Shaping a minibinder against a PilZ domain protein

The target is a PilZ domain-containing protein from Myxococcota, or possibly one domain of it. Its site is a patch of strands and neighbouring loops, faced by a three-helix binder of 86 residues.

Target sequence: MADNRRTSTRHEVDIAARIKVGAEPEDCRIGNLSMGGAFMMMRRLPMGERVTVYFRLPTHDSEIEAVGTIRWSTDQGVGVQFDGLRARETWALGKYLESLPSAP

Starting binder: MSDEERYRRFWKAYDVGALEMMRLNMAPEAEMTPEERAILAANARLYRAIAERRSLEEVREALKEFIEALKPVLSPEIIKKMEEAL

Structure prediction before any mutation:
Amino acid sequence: MADNRRTSTRHEVDIAARIKVGAEPEDCRIGNLSMGGAFMMMRRLPMGERVTVYFRLPTHDSEIEAVGTIRWSTDQGVGVQFDGLRARETWALGKYLESLPSAP
Amino acid sequence: MSDEERYRRFWKAYDVGALEMMRLNMAPEAEMTPEERAILAANARLYRAIAERRSLEEVREALKEFIEALKPVLSPEIIKKMEEAL
Repeated sequence: MADNRRTSTRHEVDIAARIKVGAEPEDCRIGNLSMGGAFMMMRRLPMGERVTVYFRLPTHDSEIEAVGTIRWSTDQGVGVQFDGLRARETWALGKYLESLPSAP
Repeated sequence: MSDEERYRRFWKAYDVGALEMMRLNMAPEAEMTPEERAILAANARLYRAIAERRSLEEVREALKEFIEALKPVLSPEIIKKMEEAL
């Protein structure tokens, strides 16, 4: 059943990432991650901007490229809602998140 | 209180609410409910009002709307903290 588990589970992580808002990617860290989005620990960015997030999962060799929209933007970081992932990237992210300890 | 200080307090209230919402997962954009869409709209309105330095009255009204949209989903503690900027 997808209604309660579609993109709802948030996982605290610390993953090196890059975010591209225009022509130049910026380095940052992902502080939490789900199938539907990520919290990018960085400076405030313009609300509503379309971005690409690049990160490599500890469990996989290939870099994930996730297109999304900035939905939240604070002085501690921005929340990116992914538009969608390629099928292979969806699989890799799902496998990684399944491997993380669940909250007690 | 100076205008600069008032805008800083509005940013603080916005950030308190937005950070807590980012702790909660949101549905993918294709699956958002009308309630979730309303929250995102109020969020964007407030953010832009502060960032564009619209009148203090207009920002205050946008903050009130954002707080009302968040009341069903955030704890009363967080809501009270945001209300300190009104």

Nothing here is measured: all structures and binding effects are a model's predictions. Each mutant is made from and compared with the baseline, the best design so far, and its replacements carry forward only if it comes out ahead. Target residues are always identified as such; all others are the binder's.

What does N25Q+Y47I do? Computed binding goes down sharply. In the binder's loop, N25 hydrogen-bonds to the backbone of target S8 and rests against target T9 and R10, whereas glutamine only grazes target T9. On helix 2, Y47 spans target R44, M47 and S73, but the shorter isoleucine keeps only the methionine. Either loss could be responsible.

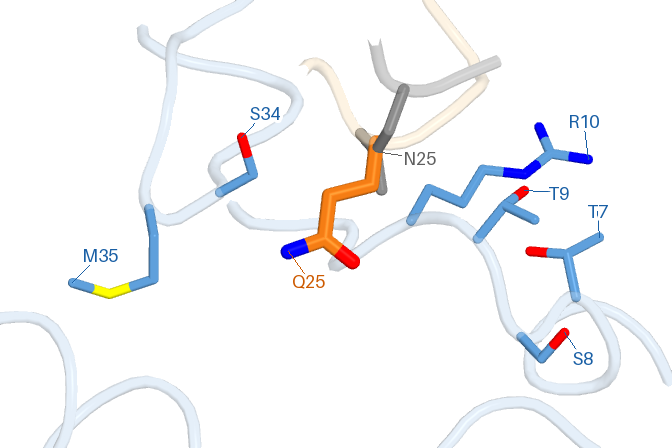
N25Q beside target S8, T9 and R10, with the old side chain gray, the new one orange and target residues blue. Only one of the repeated predictions is pictured each time, with dashes for its possible hydrogen bonds; the text follows the consensus of the predictions, so the two can differ.

How does R48L+F66L fare? It comes out far behind in the prediction. Position 48 has no lasting target contact in either form. F66 on helix 3 leans on target W72, a contact leucine loses, and Y47 also leaves target S73. Poorer enclosure of the tryptophan is a plausible cause.

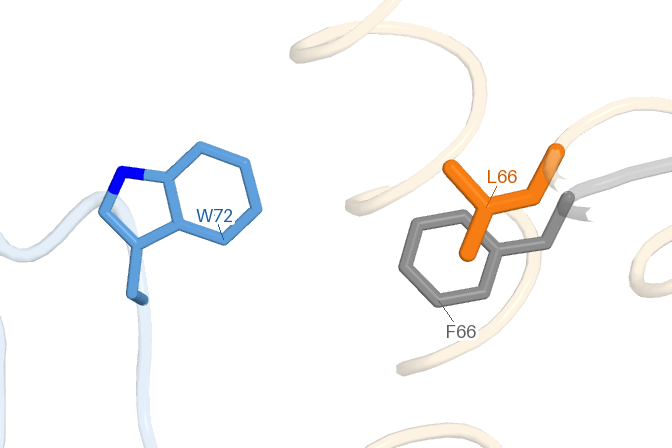
F66L beside target W72.

What about D15E+P28A+E31N? Computed binding goes down. On helix 1, the longer glutamate keeps D15's salt bridge to target R44 but loses its hydrogen bond to the backbone of target D75, while W11 comes off target R44. In the loop, A28 merely skims the target and position 31 remains unengaged.

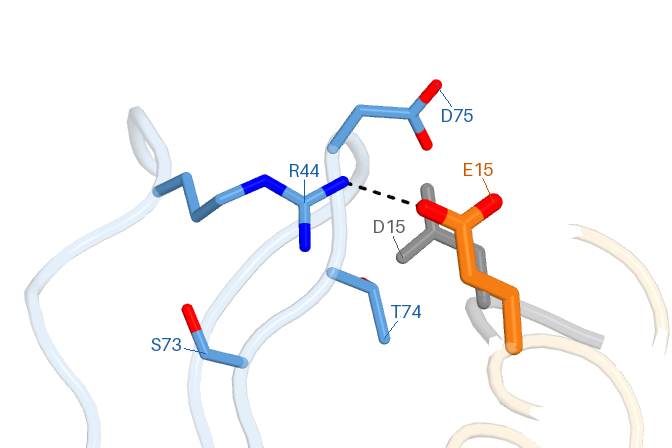
D15E with target R44, T74 and D75.

Where does D15G+R23Q+A27K land? Far behind in the prediction, with no reliable placement on the target. Glycine cannot supply D15's salt bridge to target R44. In the baseline, R23 only brushes target R10 and A27's backbone bonds to target Q81; what their replacements touch is unknown.

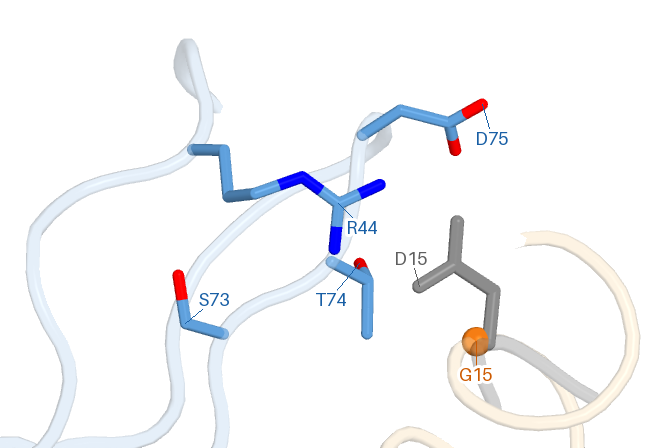
D15G laid onto the baseline pose, near target R44, T74 and D75.

What follows from A18E+E29P+Y47A? Computed binding drops steeply, and the bound arrangement is uncertain. Glutamate adds bulk and charge where A18 meets target W72, proline cannot form E29's salt bridge to target R71, and alanine lacks Y47's broad ring. Their separate costs cannot be told apart.

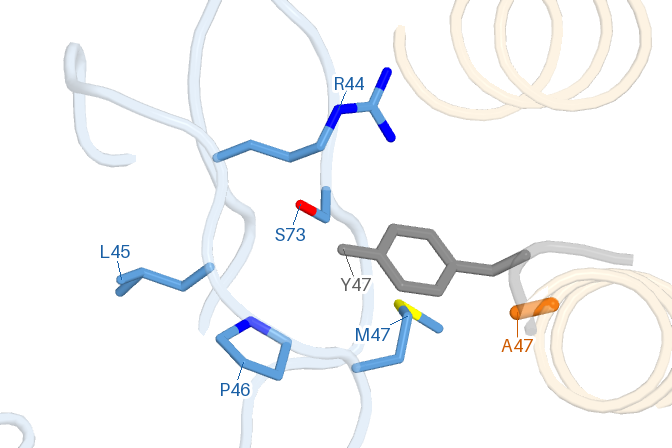
Y47A with target R44, M47 and S73.

How does D15N+L40V compare? The prediction puts it far behind. Neutral N15 still touches target T74 but loses the salt bridge and backbone hydrogen bond. On helix 2, L40 touches target R71 and W72, while valine reaches only the arginine. Lost charge pairing and thinner packing may both contribute.

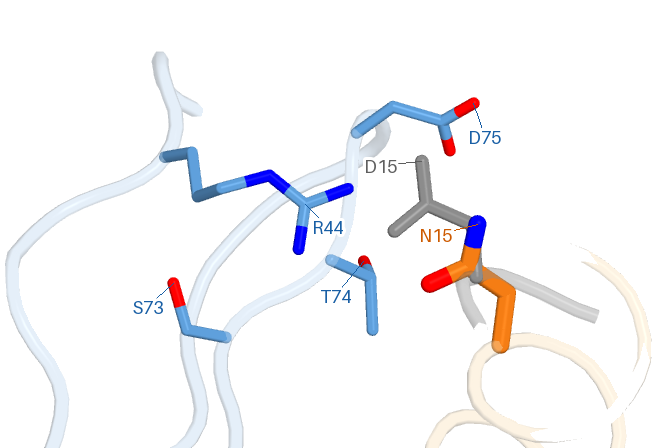
D15N with target R44, T74 and D75.

What happens with A18W+M26Q+Y47L? Computed binding goes down a long way, and no dependable pose emerges. A18 and the loop's M26 both lie against target W72, so tryptophan may crowd it while glutamine offers a more polar neighbour. Leucine also removes the aromatic ring beside target R44 and M47.

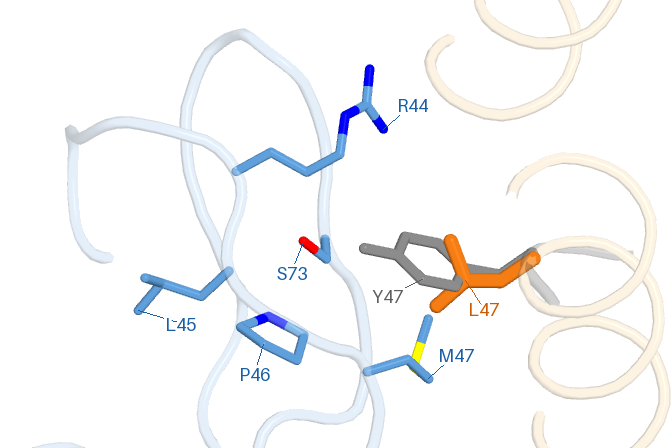
Y47L laid onto the baseline pose, near target R44, M47 and S73.

What is the effect of M22F+N25P? Computed binding goes down. On helix 1, flexible M22 fits among target F39, W72, V78 and G79. Phenylalanine retains only target F39, suggesting that shape matters as well as hydrophobicity. P25 touches target S8 without the hydrogen bond, although M26 gains contact with target Q81.

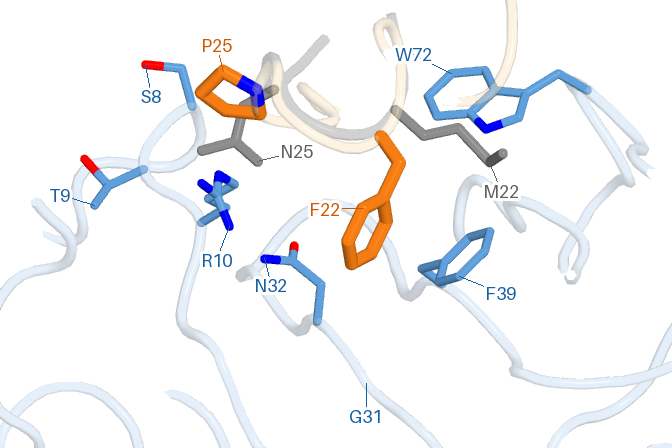
M22F+N25P with target S8, R10, F39 and W72.

And Y14L+N43W? This mutant falls far behind in the prediction and cannot be placed with confidence. Y14 and N43, on helices 1 and 2, hydrogen-bond to the backbone of target S73 and R71 respectively, flanking target W72. Leucine lacks the hydroxyl, and tryptophan is probably too bulky to stand in for asparagine.

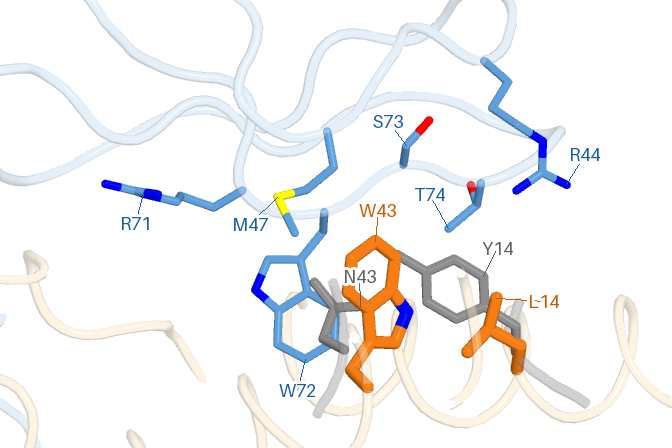
Y14L+N43W around target R71, W72 and S73.

How does N25G+A44V fare? Computed binding goes up, and this becomes the baseline. Glycine gives up N25's hydrogen bond and only grazes target S8, but neighbouring M26 gains packing against target G79 and Q81, perhaps because the loop bends more freely. On helix 2, valine settles against the nonpolar side chain of target M47, which alanine hardly reaches. Either replacement, or both, could supply the gain.

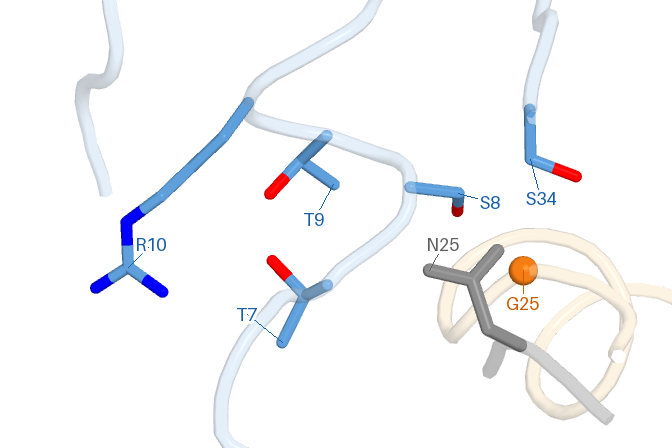
N25G near target S8, T9 and R10.

What does M22Q+F66Y do? It comes out behind in the prediction. Polar Q22 hydrogen-bonds to target N32 but keeps only target F39 among methionine's packing partners, and Y66 loses touch with target W72. The binder shifts, and M26 loses its backbone hydrogen bonds to target S34 and G36. The new bond apparently cannot compensate.

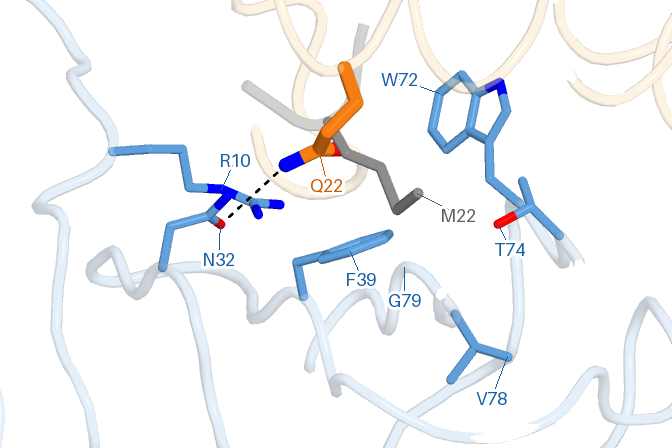
M22Q among target N32, F39, W72 and V78.

Where does A18E+I39V+N43Q land? Computed binding falls heavily, leaving no trustworthy pose. All the original residues touch target W72. Adding charge at 18, shortening 39 and lengthening the amide that bonds to the backbone of target R71 probably spoil a close fit.

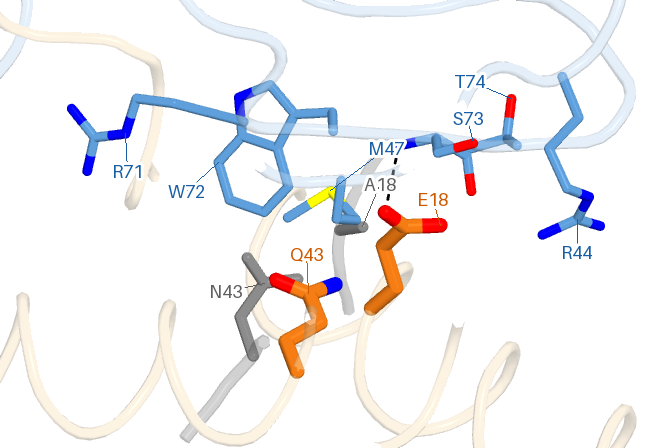
A18E+N43Q around target R71, W72 and S73.

What about A18S+L19S? The prediction places it far behind. S18 still touches target W72, but S19 gives up leucine's packing against target F39, T74 and Q76. Helix 2 loosens too: I39 leaves target W72, N43 loses its hydrogen bond and Y47 leaves target R44. R23 also approaches the similarly charged target R10.

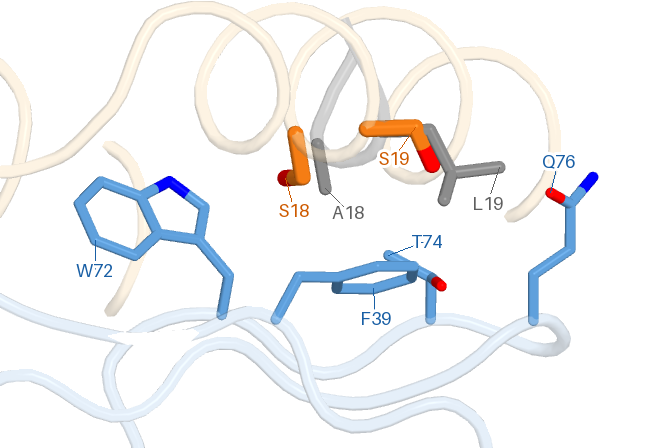
A18S+L19S with target F39, W72, T74 and Q76.

What happens with D15N+E35K? Computed binding goes down. Position 35 on helix 2 has no steady partner before or after. N15 hydrogen-bonds to target D75 but again lacks the salt bridge, and Y47 loses a bond to the backbone of target L45. This suggests that pairing with target R44 is worth having an acid near the acidic target D75.

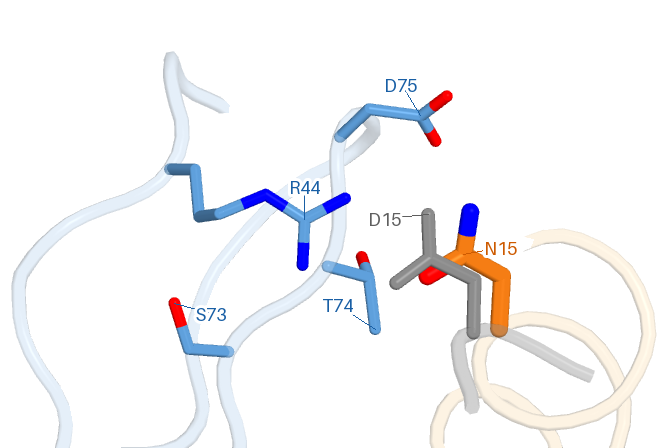
D15N beside target R44, T74 and D75.

How does Y14R+L24A compare? It trails by a wide margin in the prediction. Arginine preserves the bond to the backbone of target S73 but brings positive charge near target R44, probably causing repulsion. A24 gains contact with target R6, while V44 leaves target M47 and Y47 loses its bond to target L45.

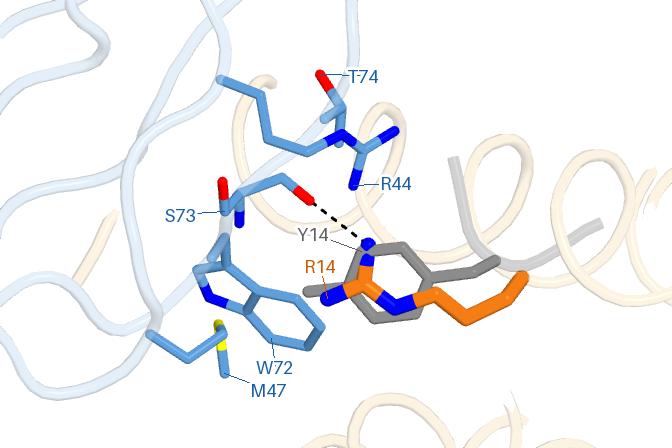
Y14R with target R44, M47 and S73.

What follows from L24K+L40Y? Computed binding stays about level, so the baseline stands. Position 24 remains at the fringe. Y40 trades leucine's contact with target W72 for a hydrogen bond to target R71, which it still lies against, and M26 loses its backbone bond to target G36. Gains and losses may cancel.

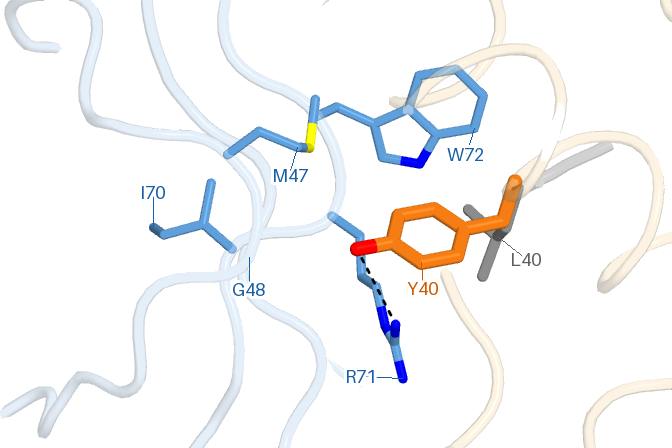
L40Y beside target R71 and W72.

And Y14M+D15L? Computed binding goes down sharply, with no credible bound structure. These nonpolar side chains can form neither Y14's hydrogen bond to target S73 nor D15's salt bridge to target R44, which likely leaves this part of helix 1 unanchored.

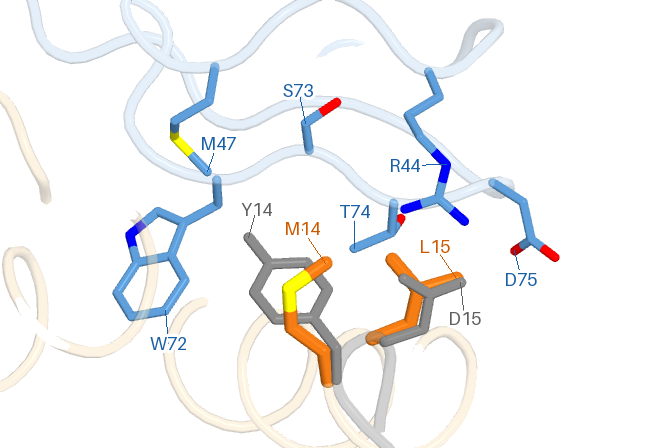
Y14M+D15L laid onto the baseline pose, near target R44, S73 and D75.

What is the effect of M26F+E36R+L40M? It comes out ahead in the prediction and becomes the baseline. F26 keeps only target W72 among M26's partners, M40 touches target R71 and W72 as leucine does, and position 36 remains unengaged. The binder shifts: M22 gains target T74 and G77 but leaves target G79, R23 meets target F39, L19 leaves target T74, and A27 loses its bond to target Q81. These exchanges do not clearly explain the gain.

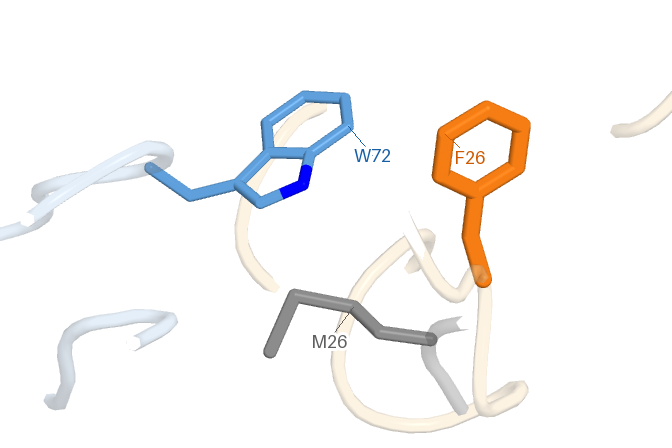
M26F beside target W72, with the old binder laid onto the new pose.

The best design overall carries N25G+M26F+E36R+L40M+A44V and is predicted to be far ahead of the start, with a confidently modelled interface.

Final binder: MSDEERYRRFWKAYDVGALEMMRLGFAPEAEMTPERRAIMAANVRLYRAIAERRSLEEVREALKEFIEALKPVLSPEIIKKMEEAL

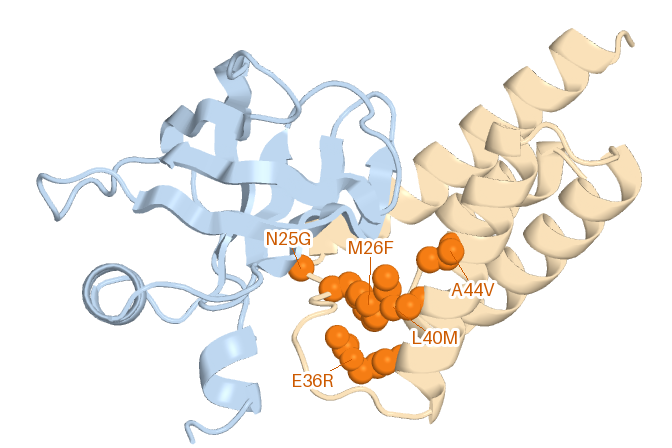
The final complex, with the target pale blue, the binder pale orange and side chains that differ from the start as orange spheres.

What does this target want from a binder? The predictions favor a close, mostly nonpolar enclosure of target W72, built from small A18 together with M21, M22, F26, I39, M40 and F66. Flexible M22 and nonpolar L19 also cover target F39, and Y47 lays its ring across target R44, M47 and S73. Around this packing they favor precise polar anchors: Y14 and N43 bonding to the target backbone, and aspartate at 15 pairing with target R44. Positions 25, 26, 40 and 44 leave room for variation.

The predictions disfavor bulk or charge at 18, a ring or polar group at 22, positive charge at 14, loss of the aspartate at 15, longer side chains at 43, and smaller ones at 19, 47 or 66. Since every mutant combines replacements, each of these preferences is an inference.